A nanobody against a DUF86 domain-containing protein

A surface that mixes clustered glutamates with aromatic side chains poses two problems for a binder: charged groups need partners to replace the water they lose, while rings need a close nonpolar fit. The target, a DUF86 domain-containing protein from Methanobrevibacter sp., presents such a surface, mostly on helices. Every structure here is modeled, and every verdict on binding is a prediction from those models, not a measurement.

Target sequence: MIDKNATESMEQAVCYELRNIIKEHGAFYNSEHEGYAILLEEVEELKESVDVIQRYLSDLWTNIRNNEIKNINLDGIGNWARSAAEEAIQVAAVSEKFLSSVNKNTL

Starting nanobody: QVQLQESGGGLVQAGGSLRLSCAASGSVPSLRSITWYRQAPGKQREWVATMNRHGNTAYASSVEGRFTLSRDNAKNTVYLQMNSLKPEDTAVYYCNLYRGGREYWGQGTQVTVSS

Modelled complex:
Amino acid sequence: MIDKNATESMEQAVCYELRNIIKEHGAFYNSEHEGYAILLEEVEELKESVDVIQRYLSDLWTNIRNNEIKNINLDGIGNWARSAAEEAIQVAAVSEKFLSSVNKNTL
Amino acid sequence: QVQLQESGGGLVQAGGSLRLSCAASGSVPSLRSITWYRQAPGKQREWVATMNRHGNTAYASSVEGRFTLSRDNAKNTVYLQMNSLKPEDTAVYYCNLYRGGREYWGQGTQVTVSS
Repeated sequence: MIDKNATESMEQAVCYELRNIIKEHGAFYNSEHEGYAILLEEVEELKESVDVIQRYLSDLWTNIRNNEIKNINLDGIGNWARSAAEEAIQVAAVSEKFLSSVNKNTL
Repeated sequence: QVQLQESGGGLVQAGGSLRLSCAASGSVPSLRSITWYRQAPGKQREWVATMNRHGNTAYASSVEGRFTLSRDNAKNTVYLQMNSLKPEDTAVYYCNLYRGGREYWGQGTQVTVSS
């Protein structure tokens, strides 16, 4: 579990991303179908980043067996882990916008 | 419906260069995330390179520094520039697109590097 201050920083990143999405595209999705489609796209991009990490990890193992550790494997894992974190923030923001879109009809 | 077409393969001497193209047509207007794979005779298909929707790239260590991904969104095409080719690069090269829960493959283009 990461530090409390790091968790708060992550929550601020989600809030900032949500505000940017709202500024560019409005506060609500036009339909549940639109909300689902956007959320699906973000989840698929997160999955792609994880898949790249796994490809680098497999490549790293091959290089370890051959006594040829390459910086590109470790640099790649780190960089794509940061990309995965960014995609996860976008998923959280889109999910929150979708929830708000669903809830606007209950007040 | 998405159709992917690879082109640009051929026969080249070791140390030479080729540029492969992956073009998309049909209902998908752009190539957002593209992965290249290759398969040599008698071997399993192996990952070569990936470009995501943001233009970030990843390369297998066997091709890093020699292969470069790029794209032309106006032509809906992703390119794989292959330099300093080795006989070990001999394979059928495939482009792959994952979108909307579906995986799309091209037919492949043959690359043969003679020693």

Numbering runs sequentially along each chain, not by an antibody scheme. At the start, the binder's CDR1 and CDR3 face target E41 and E44, while CDR2 reaches from target E42 and E45 across to Y56 and W80. Each step mutates the working design, the best so far, and is judged against it.

Step 1. The mutations are N to W at position 52 and T to Y at position 57, both in CDR2. Predicted affinity falls sharply. Binder N52 rests against target W80, and T57 grazes target Y56 and W80. The variant cannot be placed reliably, so its contacts are unknown. Crowding is plausible, but neither ring can be singled out, and both are dropped.

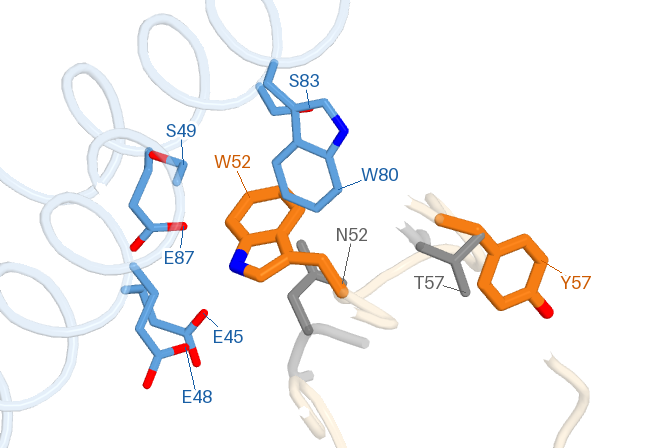
N to W at 52 and T to Y at 57 near target E45, E48, W80 and E87, with old side chains gray, new ones orange and target residues blue. Each close-up shows one of several predicted models, with close polar atoms joined by dashes; only those that persist from model to model count as bonds in the text.

Step 2. Within CDR2, changing T to W at position 57 and A to W at position 58 greatly decreases predicted affinity. Again no trustworthy pose emerges. Binder A58 sits against target Y56 and W80, where a methyl group may fit and an indole may not, though the paired change leaves this unproven. The starting design stays.

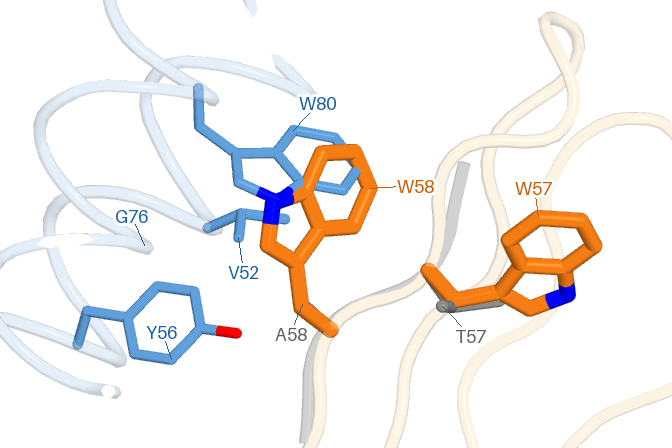
T to W at 57 and A to W at 58, laid onto the earlier design's pose beside target V52, Y56 and W80.

Step 3. With R to F at position 53 and N to L at position 56, the calculations favor complex formation. Binder F53 gives up arginine's salt bridge to target E42 and only brushes E45. L56 lies against target N79 as well as W80, and the binder's T57 backbone gains a hydrogen bond to W80. Nonpolar packing may outweigh the lost bridge and lost hydrogen bonds to target E87 and N63. Both mutations enter the working design.

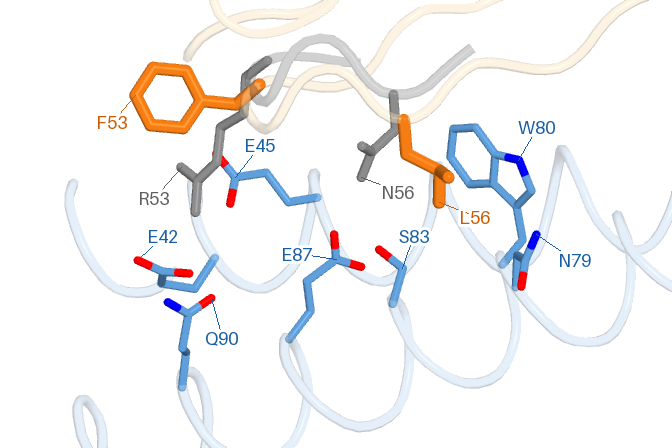
R to F at 53 and N to L at 56, with target E42, E45, N79 and W80.

Step 4. A variant with L to P at position 56 and A to G at position 58 is predicted to bind less strongly. Binder P56 keeps target W80 but loses N79, G58 scarcely reaches target Y56 and W80, and the backbone bond from binder T57 disappears. Thinner packing probably outweighs new hydrogen bonds to target R55 and N63. Neither mutation is kept.

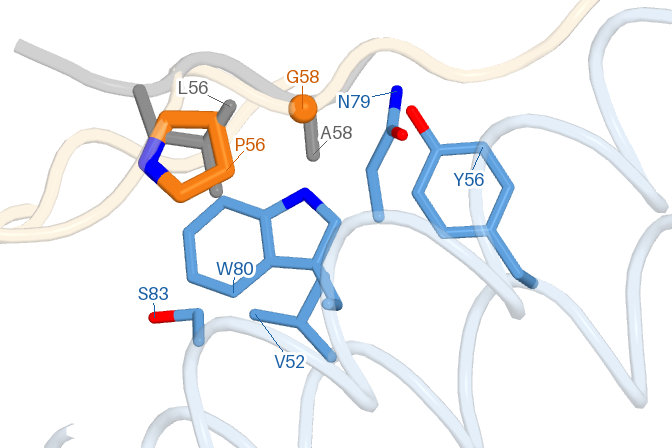
L to P at 56 and A to G at 58, with target Y56, N79 and W80.

Step 5. Introducing T to P at position 57 leaves predicted affinity about the same. The backbone hydrogen bond to target W80 survives. Proline has no amide hydrogen, so the bond presumably uses the carbonyl, and the threonine hydroxyl seems dispensable. The working design retains T57.

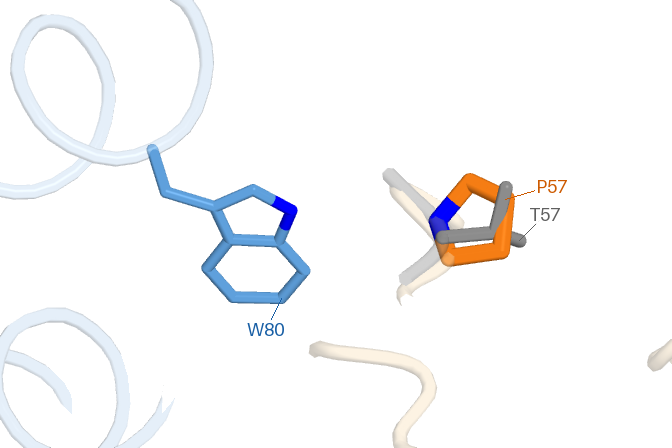
T to P at 57, beside target W80.

Step 6. Next is F to T at position 53, and predicted affinity improves. Threonine settles against target E45, which phenylalanine hardly touches. Binder H54 also regains its hydrogen bond to target E87, and binder Y98 packs against target E44. A small polar side chain plausibly suits this acidic edge better than a benzene ring. T53 is carried forward.

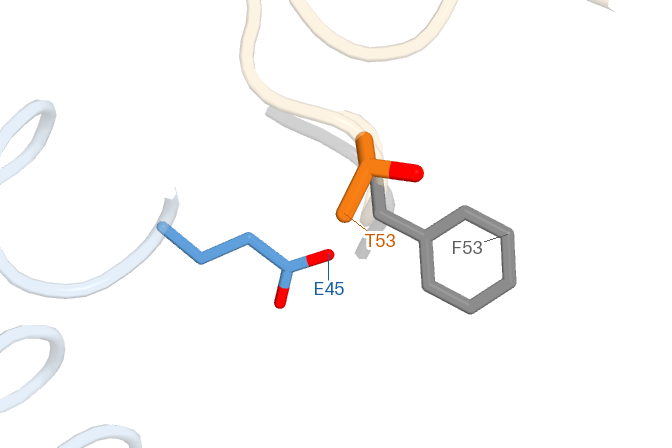
F to T at 53, beside target E45.

Step 7. Changing S to A at position 33 in CDR1 and T to W at position 57 increases predicted affinity. Where serine barely reaches target E48, A33 packs against it and bonds to it through the backbone. Binder R32 gains packing, a salt bridge and a backbone hydrogen bond at target E44, while H54 lets go of target E87. W57 keeps the backbone bond to target W80. Credit cannot be divided, and both are kept. Tolerance of W57 here points to W58 as the likelier trouble in step 2.

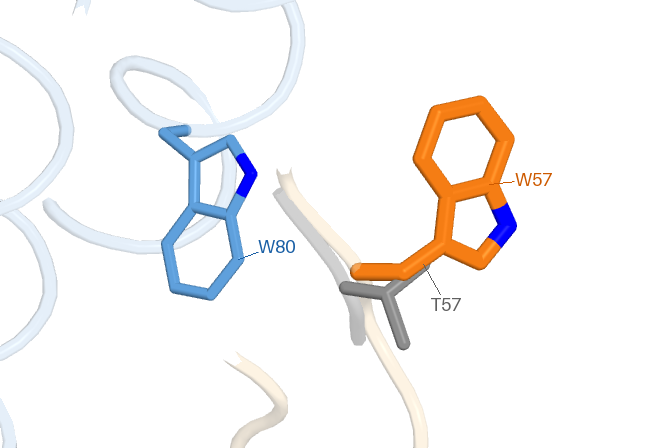
T to W at 57, beside target W80.

Step 8. For L to N at position 56, the calculations strongly disfavor complex formation. Asparagine still lies against target W80, but binder R32 and A33 lose hydrogen bonds to target E44 and E48. Leucine's nonpolar surface may suit the indole better and steady the whole pose. This lone reversal supports a role for leucine in step 3, and L56 stays.

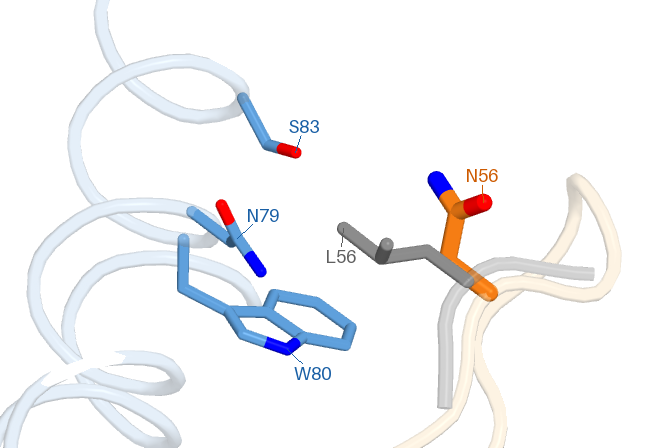
L to N at 56, with target N79, W80 and S83.

Step 9. The variant with R to H at position 99, in CDR3, is expected to bind more weakly. Arginine forms a salt bridge with target E41, whereas histidine, shorter and mostly neutral, only skims target E44. Binder R32 also loses its packing there. Reach and positive charge both appear useful, so R99 remains.

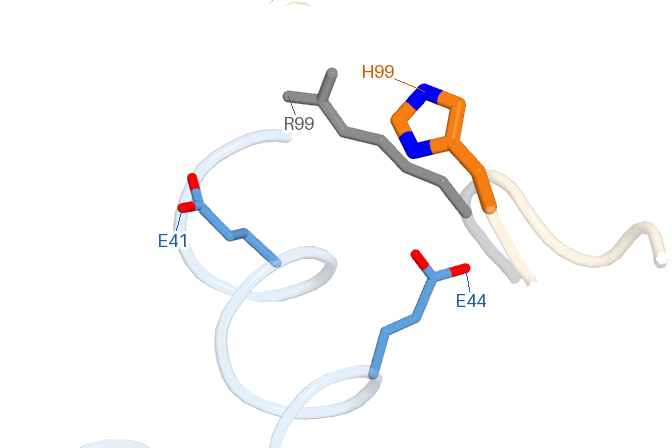
R to H at 99, with target E41 and E44.

Step 10. Introduced together, Y to N at position 98 and R to Y at position 99 compromise predicted affinity. Binder Y98 lies against target E44 and K47, but N98 makes only glancing contact with E48. Y99 cannot replace the salt bridge to target E41, and binder R32 loses its own bridge there too. Lost packing and lost charge may both contribute, and the pair is set aside.

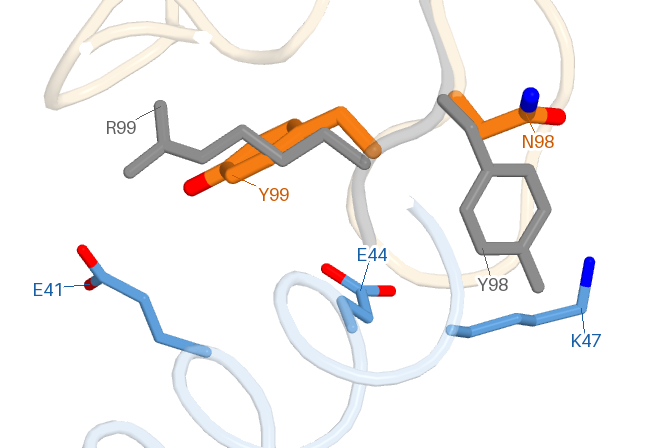
Y to N at 98 and R to Y at 99, with target E41, E44 and K47.

Step 11. The mutations are T to R at position 35 and G to N at position 100. Predicted affinity worsens greatly. Binder T35 hydrogen-bonds to target R55; R35 instead bridges to target E48 and D51 but brings its positive charge close to R55. Binder R32 and A33 lose their bonds to E48, while N100 keeps the backbone bond to target E44. Repulsion and competition for E48 are possible causes, though N100 may share the cost. Neither is adopted.

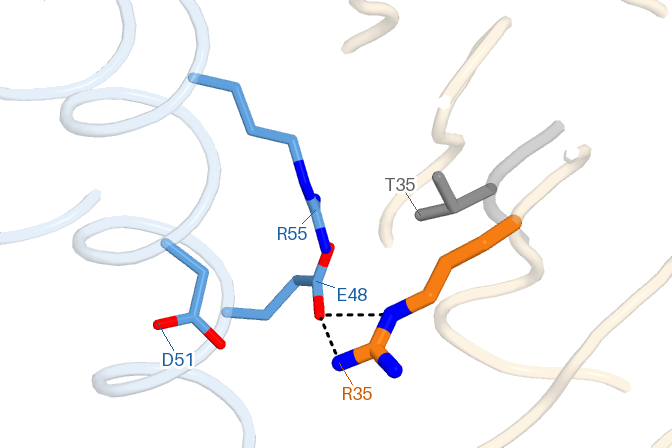
T to R at 35, with target E48, D51 and R55.

Step 12. Changing R to L at position 32 and G to V at position 100 sharply decreases predicted affinity. Binder R32 bridges to target E41, E44 and E48, but leucine finds no lasting contact, and binder A33 comes away from E48. V100 preserves the backbone bond to target E44. Losing arginine is the natural explanation, although valine's effect is not separated. The working design stands.

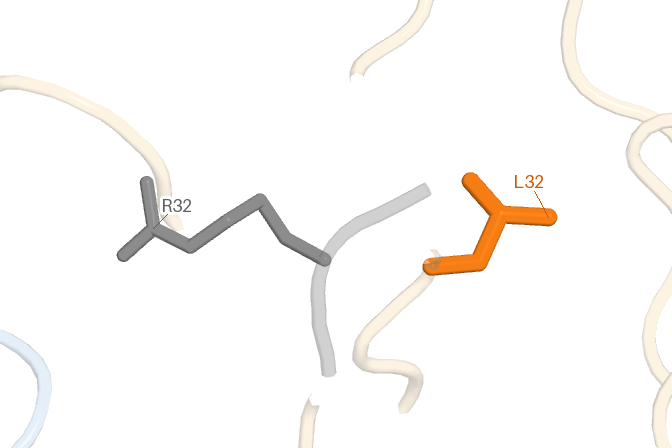
R to L at 32, with the old binder laid onto the new pose and no target residue close enough to draw.

Step 13. With W to F at position 57, the calculations disfavor complex formation. The backbone bond to target W80 persists, yet binder R32 loses contacts with target E44 and E48. The local contacts do not explain this distant effect. Tryptophan is retained.

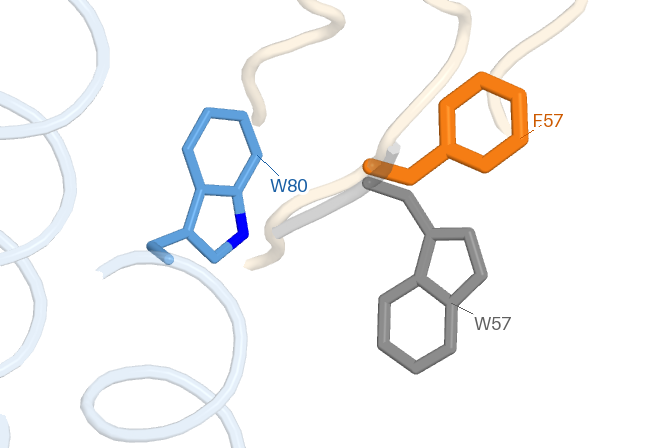
W to F at 57, beside target W80.

Step 14. A variant with A to Y at position 33 and T to D at position 50 is predicted to bind far less strongly. Binder Y33 spreads over target E44, E45 and E48 and bonds to the E41 backbone, but the backbone bond to E48 goes, and binder R32 leaves E44 for E45. D50 turns a hydrogen bond with target R55 into a salt bridge, yet sits near the like charge of E48. Displacement, repulsion or both may outweigh the new contacts. Neither mutation is kept.

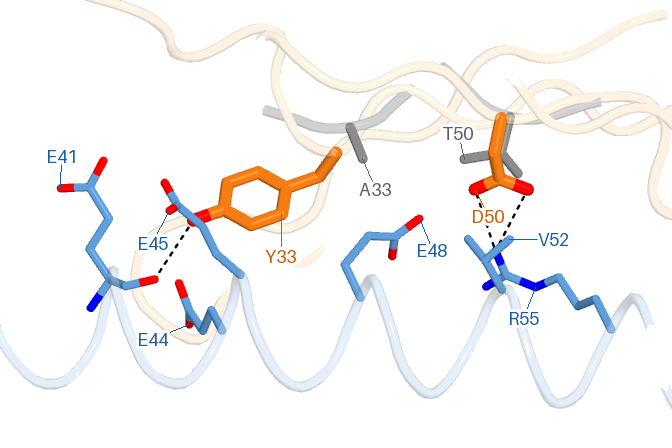
A to Y at 33 and T to D at 50, with target E41, E44, E45, E48, V52 and R55.

Step 15. Introducing A to G at position 58 and R to W at position 99 lowers predicted affinity greatly. Glycine again loses the packing against target Y56 and W80, and tryptophan trades the bridge to target E41 for a faint touch on E44. Binder R32 and A33 also lose hydrogen bonds. Both ends of the interface seem to loosen, and the pair is discarded.

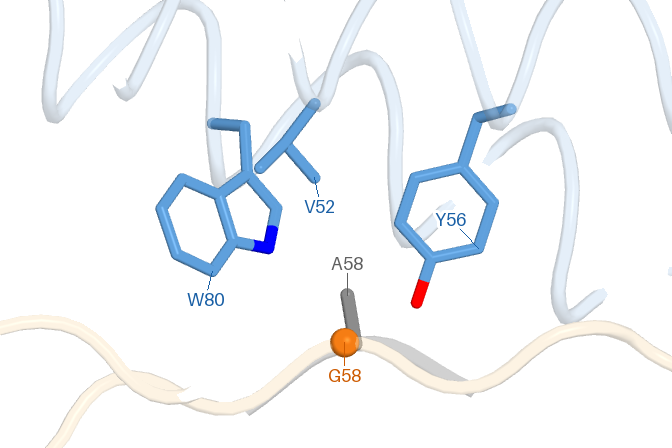
A to G at 58, with target V52, Y56 and W80.

Step 16. Next is Y to F at position 59, and predicted affinity is essentially maintained. The backbone hydrogen bond to target Y56 remains, while packing against target I72 is lost. That packing and the hydroxyl apparently add little. The working design keeps Y59.

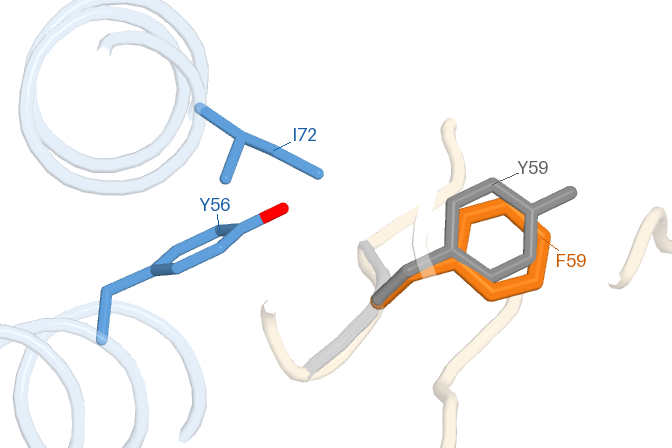
Y to F at 59, with target Y56 and I72.

Step 17. Changing H to Y at position 54 does not appreciably alter predicted affinity. Histidine only grazes target E87, whereas tyrosine hydrogen-bonds to target E45. The new bond may merely repay the cost of displacing water. H54 stays.

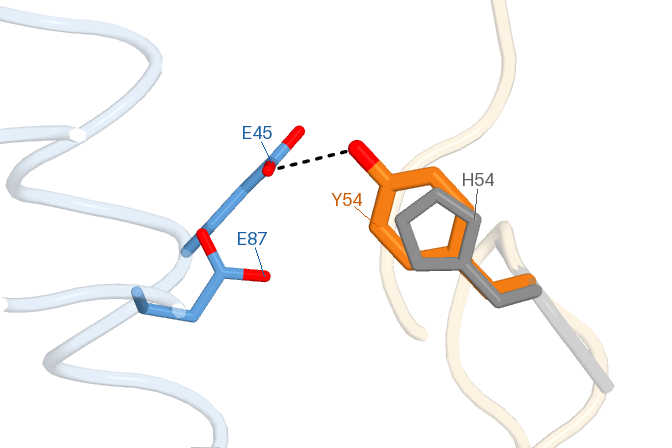
H to Y at 54, with target E45 and E87.

The best design is the one from step 7, with a confidently modeled interface and far better predicted binding than the start. It carries S to A at position 33, R to T at position 53, N to L at position 56 and T to W at position 57.

Final nanobody: QVQLQESGGGLVQAGGSLRLSCAASGSVPSLRAITWYRQAPGKQREWVATMNTHGLWAYASSVEGRFTLSRDNAKNTVYLQMNSLKPEDTAVYYCNLYRGGREYWGQGTQVTVSS

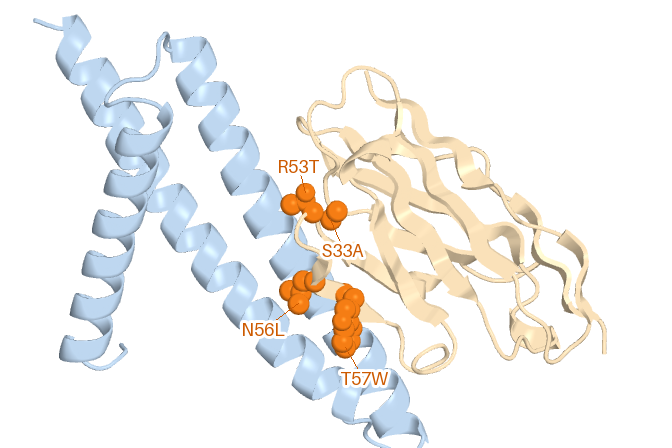
The final complex, with the target pale blue, the binder pale orange and side chains that differ from the start as orange spheres.

At target E41, E44 and E48, the predictions favor long, positive side chains at binder positions 32 and 99, supported by a small A33, an aromatic Y98 and backbone bonds from G100 and G101. Near target R55, they favor neutral hydrogen-bonding groups such as binder T35 and T50. Around target Y56 and W80, they favor leucine at binder position 56 and alanine at 58, with tryptophan over phenylalanine at 57. Beside target E45, threonine at 53 beats phenylalanine, while positions 54 and 59 tolerate the swaps tried.

The predictions argue against removing either arginine or restoring asparagine at 56. More tentatively, since these mutations came in pairs, they discourage large rings at 33, 52 or 58, glycine at 58, and new charges between target E48 and R55, where attracting one can mean repelling the other.